Side-chain preferences of a minibinder against a DUF4406 domain-containing protein

The target is a DUF4406 domain-containing protein from the Terrabacteria group.

Target sequence: MLLYIAGPVTGIEDDNLPAFEEAARKLRAAGHRAEIPHEFVTAGTWRGAMCQCIGRIAYRWATEPEDAFGLAVLEGWEESRGAKMEKAVAEAMGIPVKTVGEWTEGGKL

Starting binder sequence: PSRKEIGNAISTEYLRGILYKVKNIKVQKAADEGMGPEELEKFSQKLAQQVENATAKLAEILAF

Here is the predicted structure of the unmutated complex.
């Protein structure tokens, strides 16, 4: 599957990039494709960045085959307003949302 | 209204616009794949409701 990785970014050293990269590595090792917001966000404001992230999720919702797109959440997502927004959009659209561990535990390969 | 509420309304409306445009792309894809007019209208209404639900949740999160 193509998995969008959501988790805490704001206020964390290096925009939490190491945690996102490690999650992407685990998901790819399990046979998924992965994308992280650091790869496409260019906005200089939190609201602008969130528009880009929500727009990406919606774009994938419309353009990926059914059952081919999902959201993977990092530990700490519950304390991230941005990750909560991304999860809320995904759930409203019927996109499966699971932890990184849940996406890897099922032996998807 | 507070500056935060005005800013949130603008941001929320922008996000809603993105979601709605994308919803219409998805509806058009279904039409191109042969979905009939009656089924297509129900599908479009379902997707529009999903957009409104998402927009409402986003507005709640942005309102603080």
């Amino acid at each position: 599957m193509l998995l969008y990785i959501a988790g805490p970014v704001t206020g964390i050293e290096d925009d939490n990039l190491p945690a996102f990269e490690e999650a992407a590595r685990k998901l790819r090792a399990a046979g998924h494709r992965a994308e992280i917001p650091h790869e496409f966000v260019t906005a200089g404001t939190w609201r602008g960045a969130m528009c880009q992230c929500i727009g990406r999720i919606a774009y994938r919702w419309a353009t990926e085959p059914e059952d081919a797109f999902g959201l993977a959440v990092l530990e700490g997502w519950e304390e991230s307003r941005g990750a909560k927004m991304e999860k809320a959009v995904a759930e409203a659209m019927g996109i499966p949302v699971k932890t990184v561990g849940e996406w890897t535990e099922g032996g998807k390969l | 209204p507070s500056r935060k509420e005005i800013g949130n309304a603008i941001s929320t409306e922008y996000l809603r616009g993105i979601l709605y445009k994308v919803k219409n792309i998805k509806v058009q894809k279904a039409a191109d794949e042969g979905m009939g007019p009656e089924e297509l209208e129900k599908f479009s209404q379902k997707l529009a409701q999903q957009v409104e639900n998402a927009t409402a949740k986003l507005a709640e999160i942005l309102a603080f």

All structures and binding effects described here are computed predictions, not experimental findings.

With p.Leu62Trp, the modelled complex seems about as tightly bound as the starting design. In the binder's second helix, Leu62 rests against target Trp46 and Met85. The larger indole keeps Met85 but trades Trp46 for target Arg47 and Met50, apparently an even exchange, and leucine is retained.

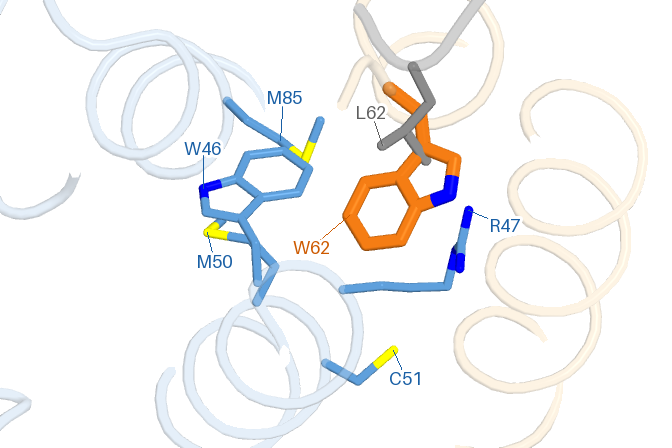
Close-up of p.Leu62Trp, with the old side chain in gray, the new one in orange and target residues, including Trp46, Arg47, Met50 and Met85, in blue. Throughout, dashed lines are the polar contacts of just the one model drawn; the text follows the consensus of the predictions, so the two can differ.

Carrying p.Ser11Met, the predicted complex appears far more stable than the starting design. Ser11, in the binder's first helix, only grazes target Arg47, whereas methionine lies against target Trp46, Arg47, Met50 and Cys51. Its long, flexible side chain probably buries nonpolar surface that serine cannot reach. This variant becomes the best design so far.

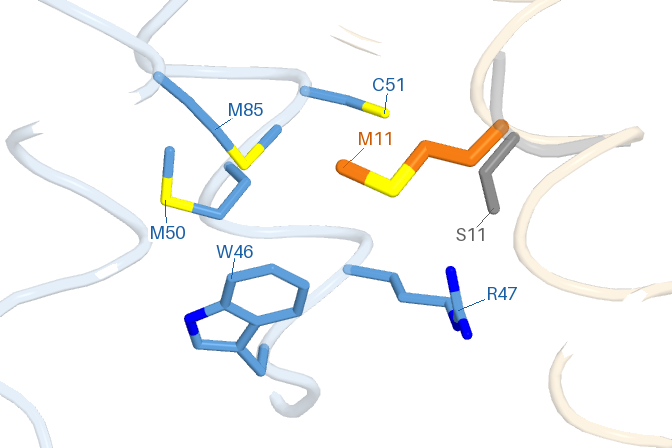
Mutation p.Ser11Met with target Trp46, Arg47, Met50 and Cys51.

The pair p.Lys23Met/p.Ala54Leu is predicted to be unfavorable for binding. Leu54 reaches target Ala88, Val89 and Ala92, but Met23 nearly loses target Trp61, and binder Leu19 and Gln50 no longer pack against target Met93. The losses may outweigh the gains, although neither mutation can be blamed alone. Both are dropped.

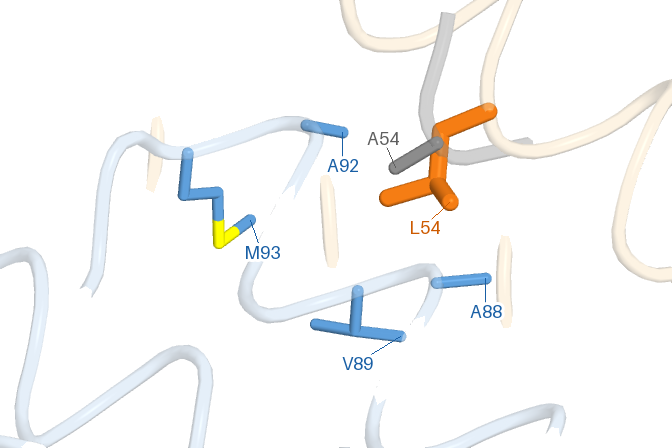
Mutation p.Ala54Leu with target Ala88, Val89, Ala92 and Met93.

The binder next receives p.Lys26Val, and the computed outcome is a large decline in binding. Lys26 hydrogen-bonds to the backbone of target Trp61 and forms a salt bridge with target Glu66. Valine preserves packing against target Trp61 and Ala62 but makes neither polar interaction, suggesting that packing alone is insufficient here.

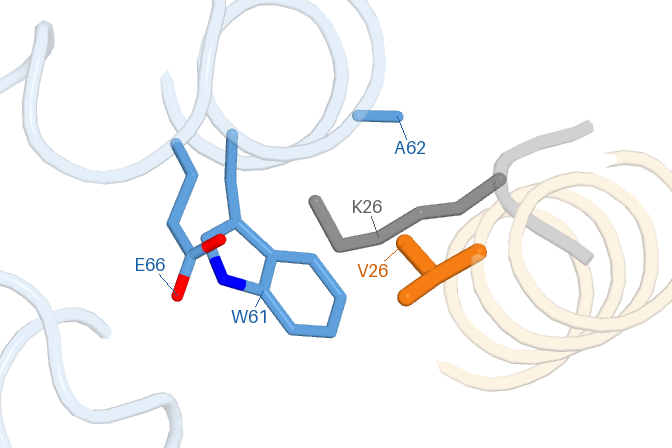
Mutation p.Lys26Val with target Trp61, Ala62 and Glu66.

Introducing p.Lys23His gives what is expected to be a far poorer binder than the best design so far. Lys23 lies against target Trp61, a contact that the shorter, stiffer histidine may be unable to reproduce. The variant cannot be placed reliably on the target, so this explanation is tentative.

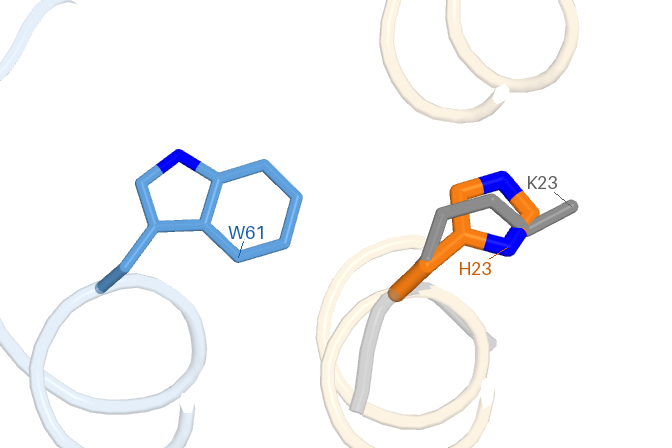
Mutation p.Lys23His, laid onto the earlier design's pose, with target Trp61.

Variant p.Leu47Glu/p.Leu62Phe is predicted to be strongly affinity-lowering. Binder Leu47 normally meets target Trp61, and Leu62 meets target Trp46 and Met85. A carboxylate beside Trp61 could be costly to bury, but with two mutations and no dependable bound structure the cause remains unresolved.

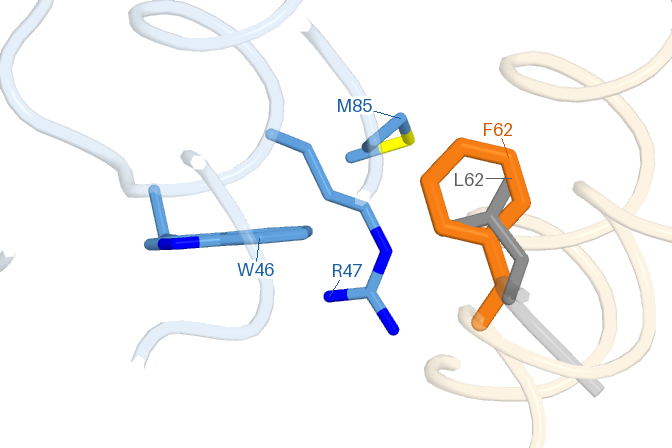
Mutation p.Leu62Phe with target Trp46, Arg47 and Met85.

With p.Gly7Leu, the modelled complex seems about as tightly bound as before. A backbone hydrogen bond to target Arg47 gives way to packing against the same residue, while binder Met11 loses target Trp46. These changes may cancel, and glycine stays.

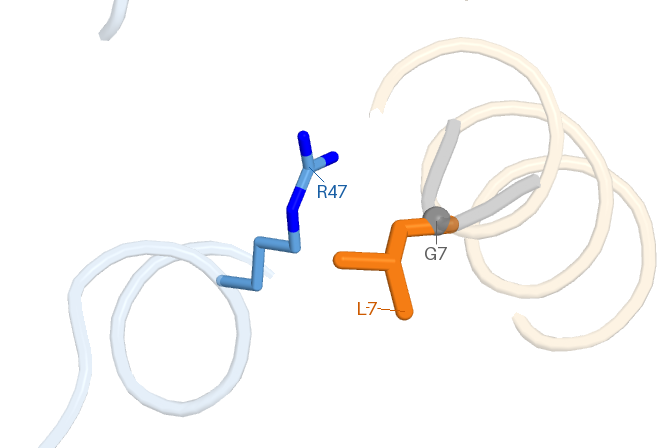
Mutation p.Gly7Leu with target Arg47.

Carrying p.Met11Ala/p.Lys57Gln, the computed complex appears far less stable than the best design so far. Alanine is too short to span target Trp46, Arg47, Met50 and Cys51 as methionine does, a plausible cause given the result for p.Ser11Met. However, Lys57, which contacts target Ala88, changes too, and the variant's binding geometry is uncertain.

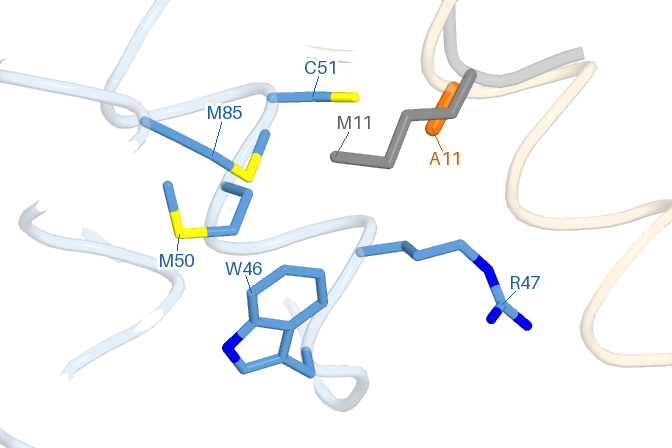
Mutation p.Met11Ala with target Trp46, Arg47, Met50 and Cys51.

The predicted effect of p.Leu47Phe on binding is unfavorable. Both leucine and phenylalanine sit against target Trp61 and nothing else changes at the interface, so the contacts do not explain the decline.

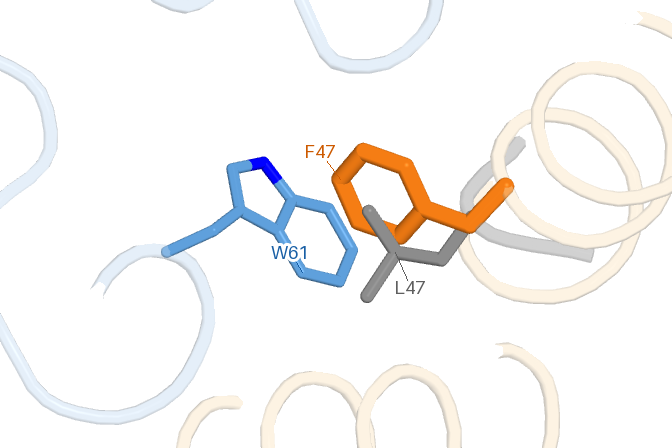
Mutation p.Leu47Phe with target Trp61.

When the change is extended to p.Leu47Phe/p.Asn53Val, computed binding is about level with the best design so far. Phe47 still meets target Trp61, and Val53 settles against target Ala92, which asparagine only brushes. Since p.Leu47Phe alone is unfavorable, this added nonpolar contact seems to compensate. Neither mutation is carried forward.

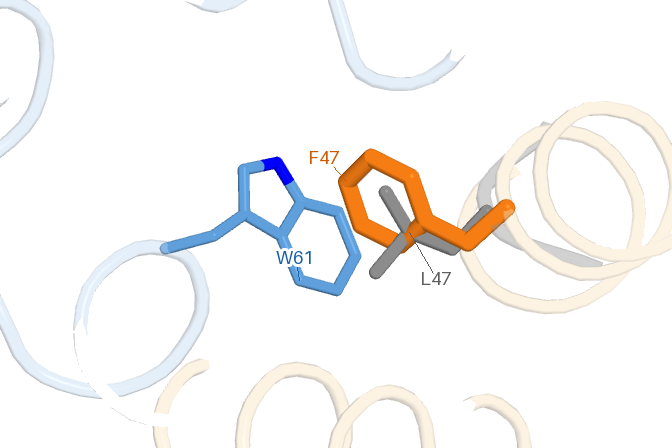
Mutation p.Leu47Phe in the double variant, with target Trp61.

Introducing p.Lys4Tyr gives a binder expected to be on par with the best design so far. Tyrosine removes a positive charge near target Arg81, hydrogen-bonds to that residue and adds a backbone hydrogen bond with target Arg47. The contacts do not explain why this brings no gain, and lysine is kept.

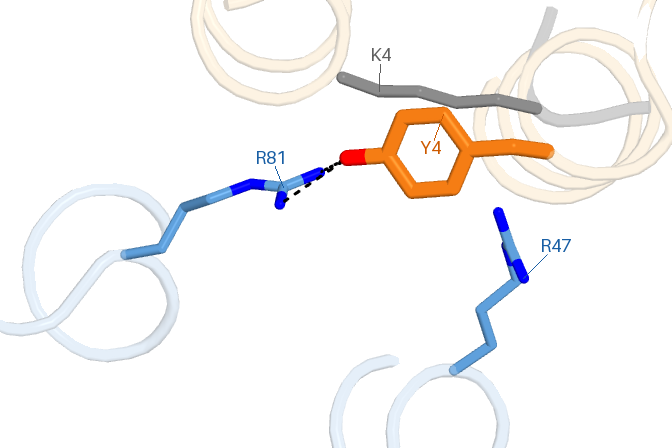
Mutation p.Lys4Tyr with target Arg47 and Arg81.

Variant p.Gln50Lys is modelled as affinity-preserving. Both side chains lie against target Met93 and hydrogen-bond to its backbone, suggesting that either long hydrogen-bond donor serves here. Glutamine remains.

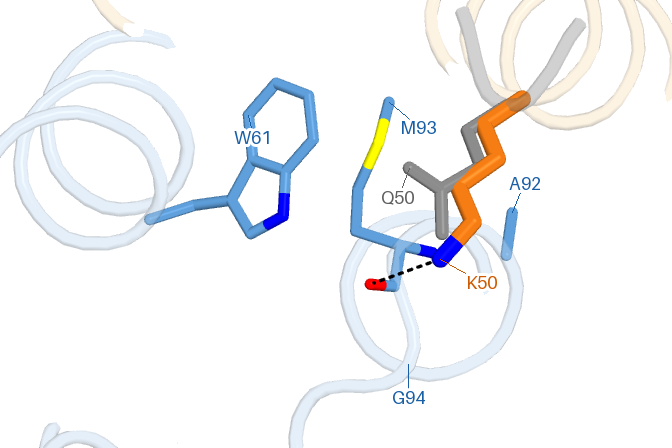
Mutation p.Gln50Lys with target Trp61, Ala92, Met93 and Gly94.

With p.Lys23Tyr, the predicted complex seems more loosely bound. Tyrosine loses target Trp61 and finds no lasting partner, although binder Ile25 gains target Ala62. Together with the methionine and histidine variants, this suggests that lysine's long, charged side chain is particularly suited to lying beside the indole.

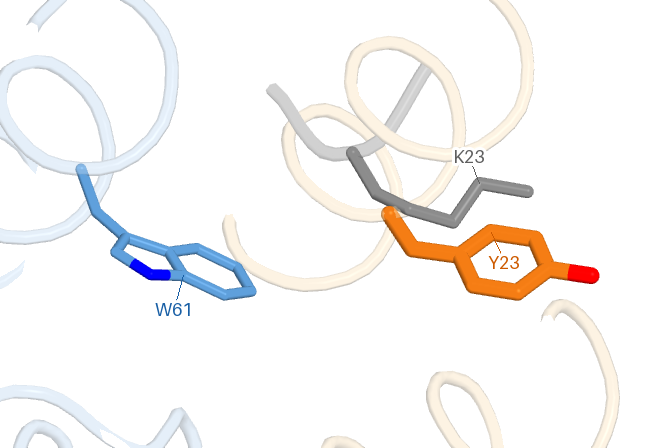
Mutation p.Lys23Tyr with target Trp61.

Carrying p.Leu19Val, the modelled complex appears far less stable than the best design so far. Valine keeps target Met93 and adds target Ala58, while binder Ile61 loses target Arg81. These shifts hardly account for so large an effect, to which valine's smaller volume and lower helix propensity may contribute.

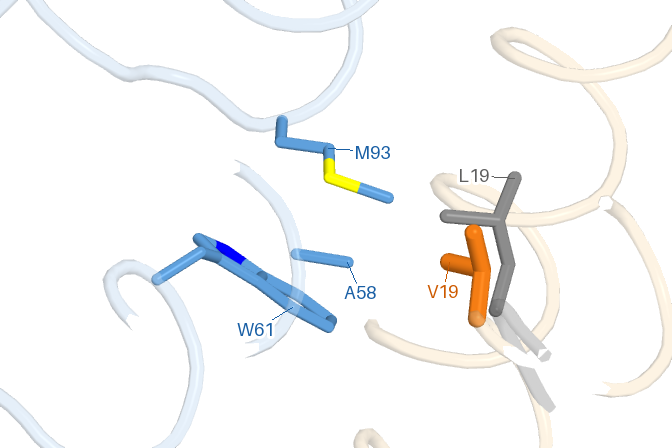
Mutation p.Leu19Val with target Ala58, Trp61 and Met93.

For binding to the target, p.Leu62Gln is computed to be unfavorable. Glutamine gives up leucine's contacts with target Trp46 and Met85, and binder Gly7 and Asn8 lose their hydrogen bonds to target Arg47. As tryptophan is tolerated here, nonpolar character probably matters more than exact shape.

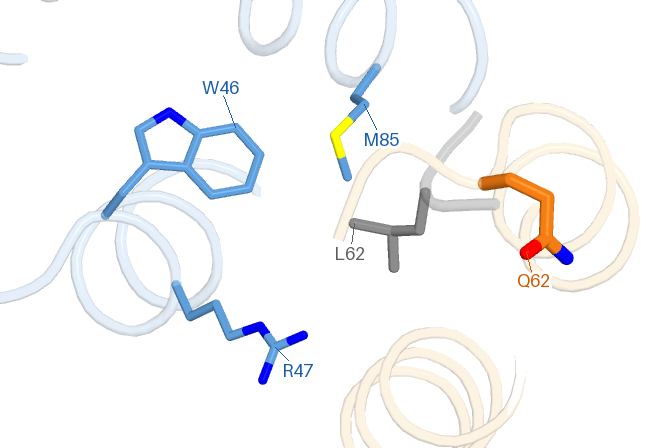
Mutation p.Leu62Gln with target Trp46, Arg47 and Met85.

The binder next receives p.Tyr14Glu, and the predicted outcome is an improvement in binding. Glutamate touches target Cys51 as tyrosine does. Binder Ile18 gains that cysteine while Met11 loses it, and binder Gly7 and Asn8 lose their hydrogen bonds to target Arg47. A negative charge may suit the neighborhood of this arginine, but no salt bridge appears and the contacts leave the gain unexplained. The mutation joins p.Ser11Met in the best design so far.

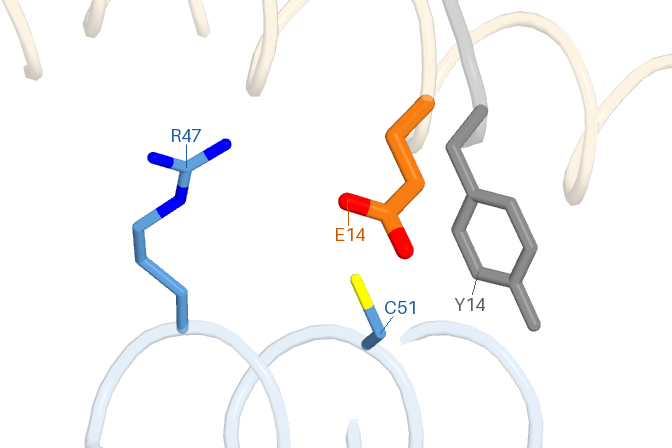
Mutation p.Tyr14Glu with target Arg47 and Cys51.

Introducing p.Ile18Val gives what is expected to be a poorer binder than this updated design. Isoleucine packs against target Cys51, whereas valine, one carbon smaller, only skims target Cys51 and Gly55. Binder Glu14 also loses the cysteine, so isoleucine's extra reach appears to help hold this patch together.

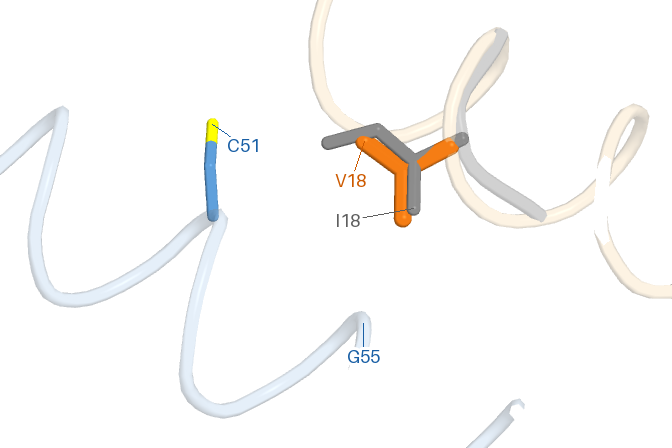
Mutation p.Ile18Val with target Cys51 and Gly55.

Variant p.Lys26Val, now made alongside binder Glu14, is predicted to be strongly affinity-lowering. The hydrogen bond to the backbone of target Trp61 again disappears, as does the contact of binder Lys23 with that residue, and Glu14 loses target Cys51. Lys26 has no salt bridge to lose in this background, which points to the interactions around Trp61 as the shared cause.

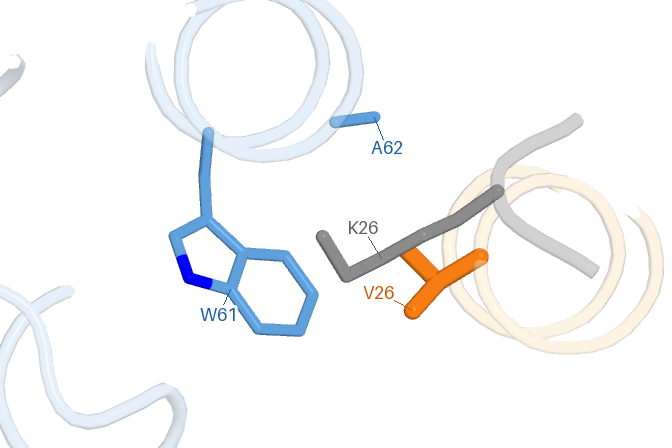
Mutation p.Lys26Val with target Trp61 and Ala62.

With p.Val22Gly/p.Phe64Gln, the modelled complex seems more tightly bound. Val22 rests on target Ala58, whereas glycine only brushes target Ala58, Trp61 and Ala62. At the binder's terminus, Phe64 has no steady partner, and glutamine lightly touches target Arg81 and Lys84. Binder Ile25 and Lys29 gain packing against target Ala62 and Thr63, respectively, perhaps because the first helix can settle closer. Neither mutation is tested alone, so the credit cannot be divided, and both are kept.

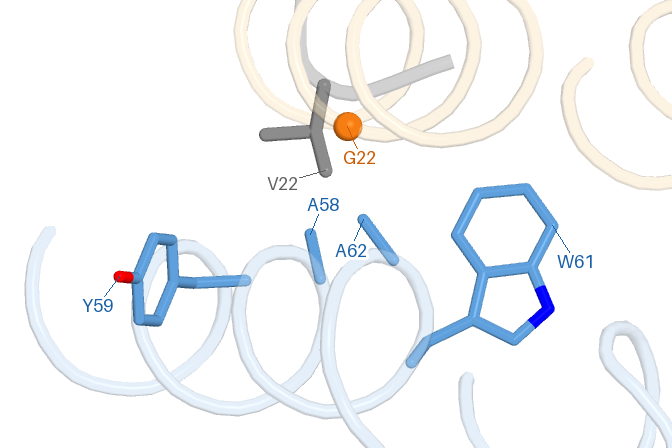
Mutation p.Val22Gly with target Ala58, Tyr59, Trp61 and Ala62.

The best design overall carries p.Ser11Met/p.Tyr14Glu/p.Val22Gly/p.Phe64Gln. It ranks far above the start in predicted binding, and its interface is modelled with confidence.

Final binder sequence: PSRKEIGNAIMTEELRGILYKGKNIKVQKAADEGMGPEELEKFSQKLAQQVENATAKLAEILAQ

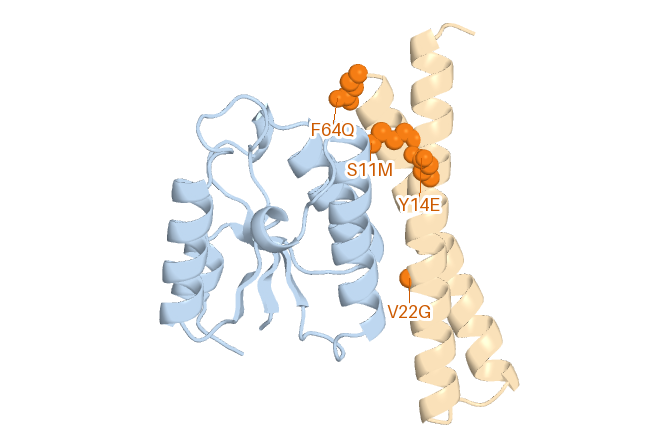
The whole final complex, with the target in pale blue, the binder in pale orange and the side chains that differ from the start as orange spheres.

The predictions favor a binder that covers the target's helices with nonpolar side chains of sufficient reach. The clearest case is Met11, against target Trp46, Arg47 and Met50. Binder Leu15, Ile18 and Leu19 continue this surface across target Cys51, Ile54 and Met93, while binder Leu58, Ile61 and Leu62 gather around target Met85. Around target Trp61, the preference is for leucine at binder position 47 and lysines at 23 and 26, the latter bonding to the target backbone. A long donor at position 50, glutamine or lysine, does the same at target Met93.

The predictions also favor glutamate over tyrosine at binder position 14, and Gly22 with Gln64 as a pair, for less certain reasons. They argue against shortening the side chains at 11, 18 or 19, replacing either lysine beside target Trp61, introducing phenylalanine alone at 47, or placing a polar residue such as glutamine at 62. Added contacts, as at position 4, do not by themselves ensure stronger predicted binding.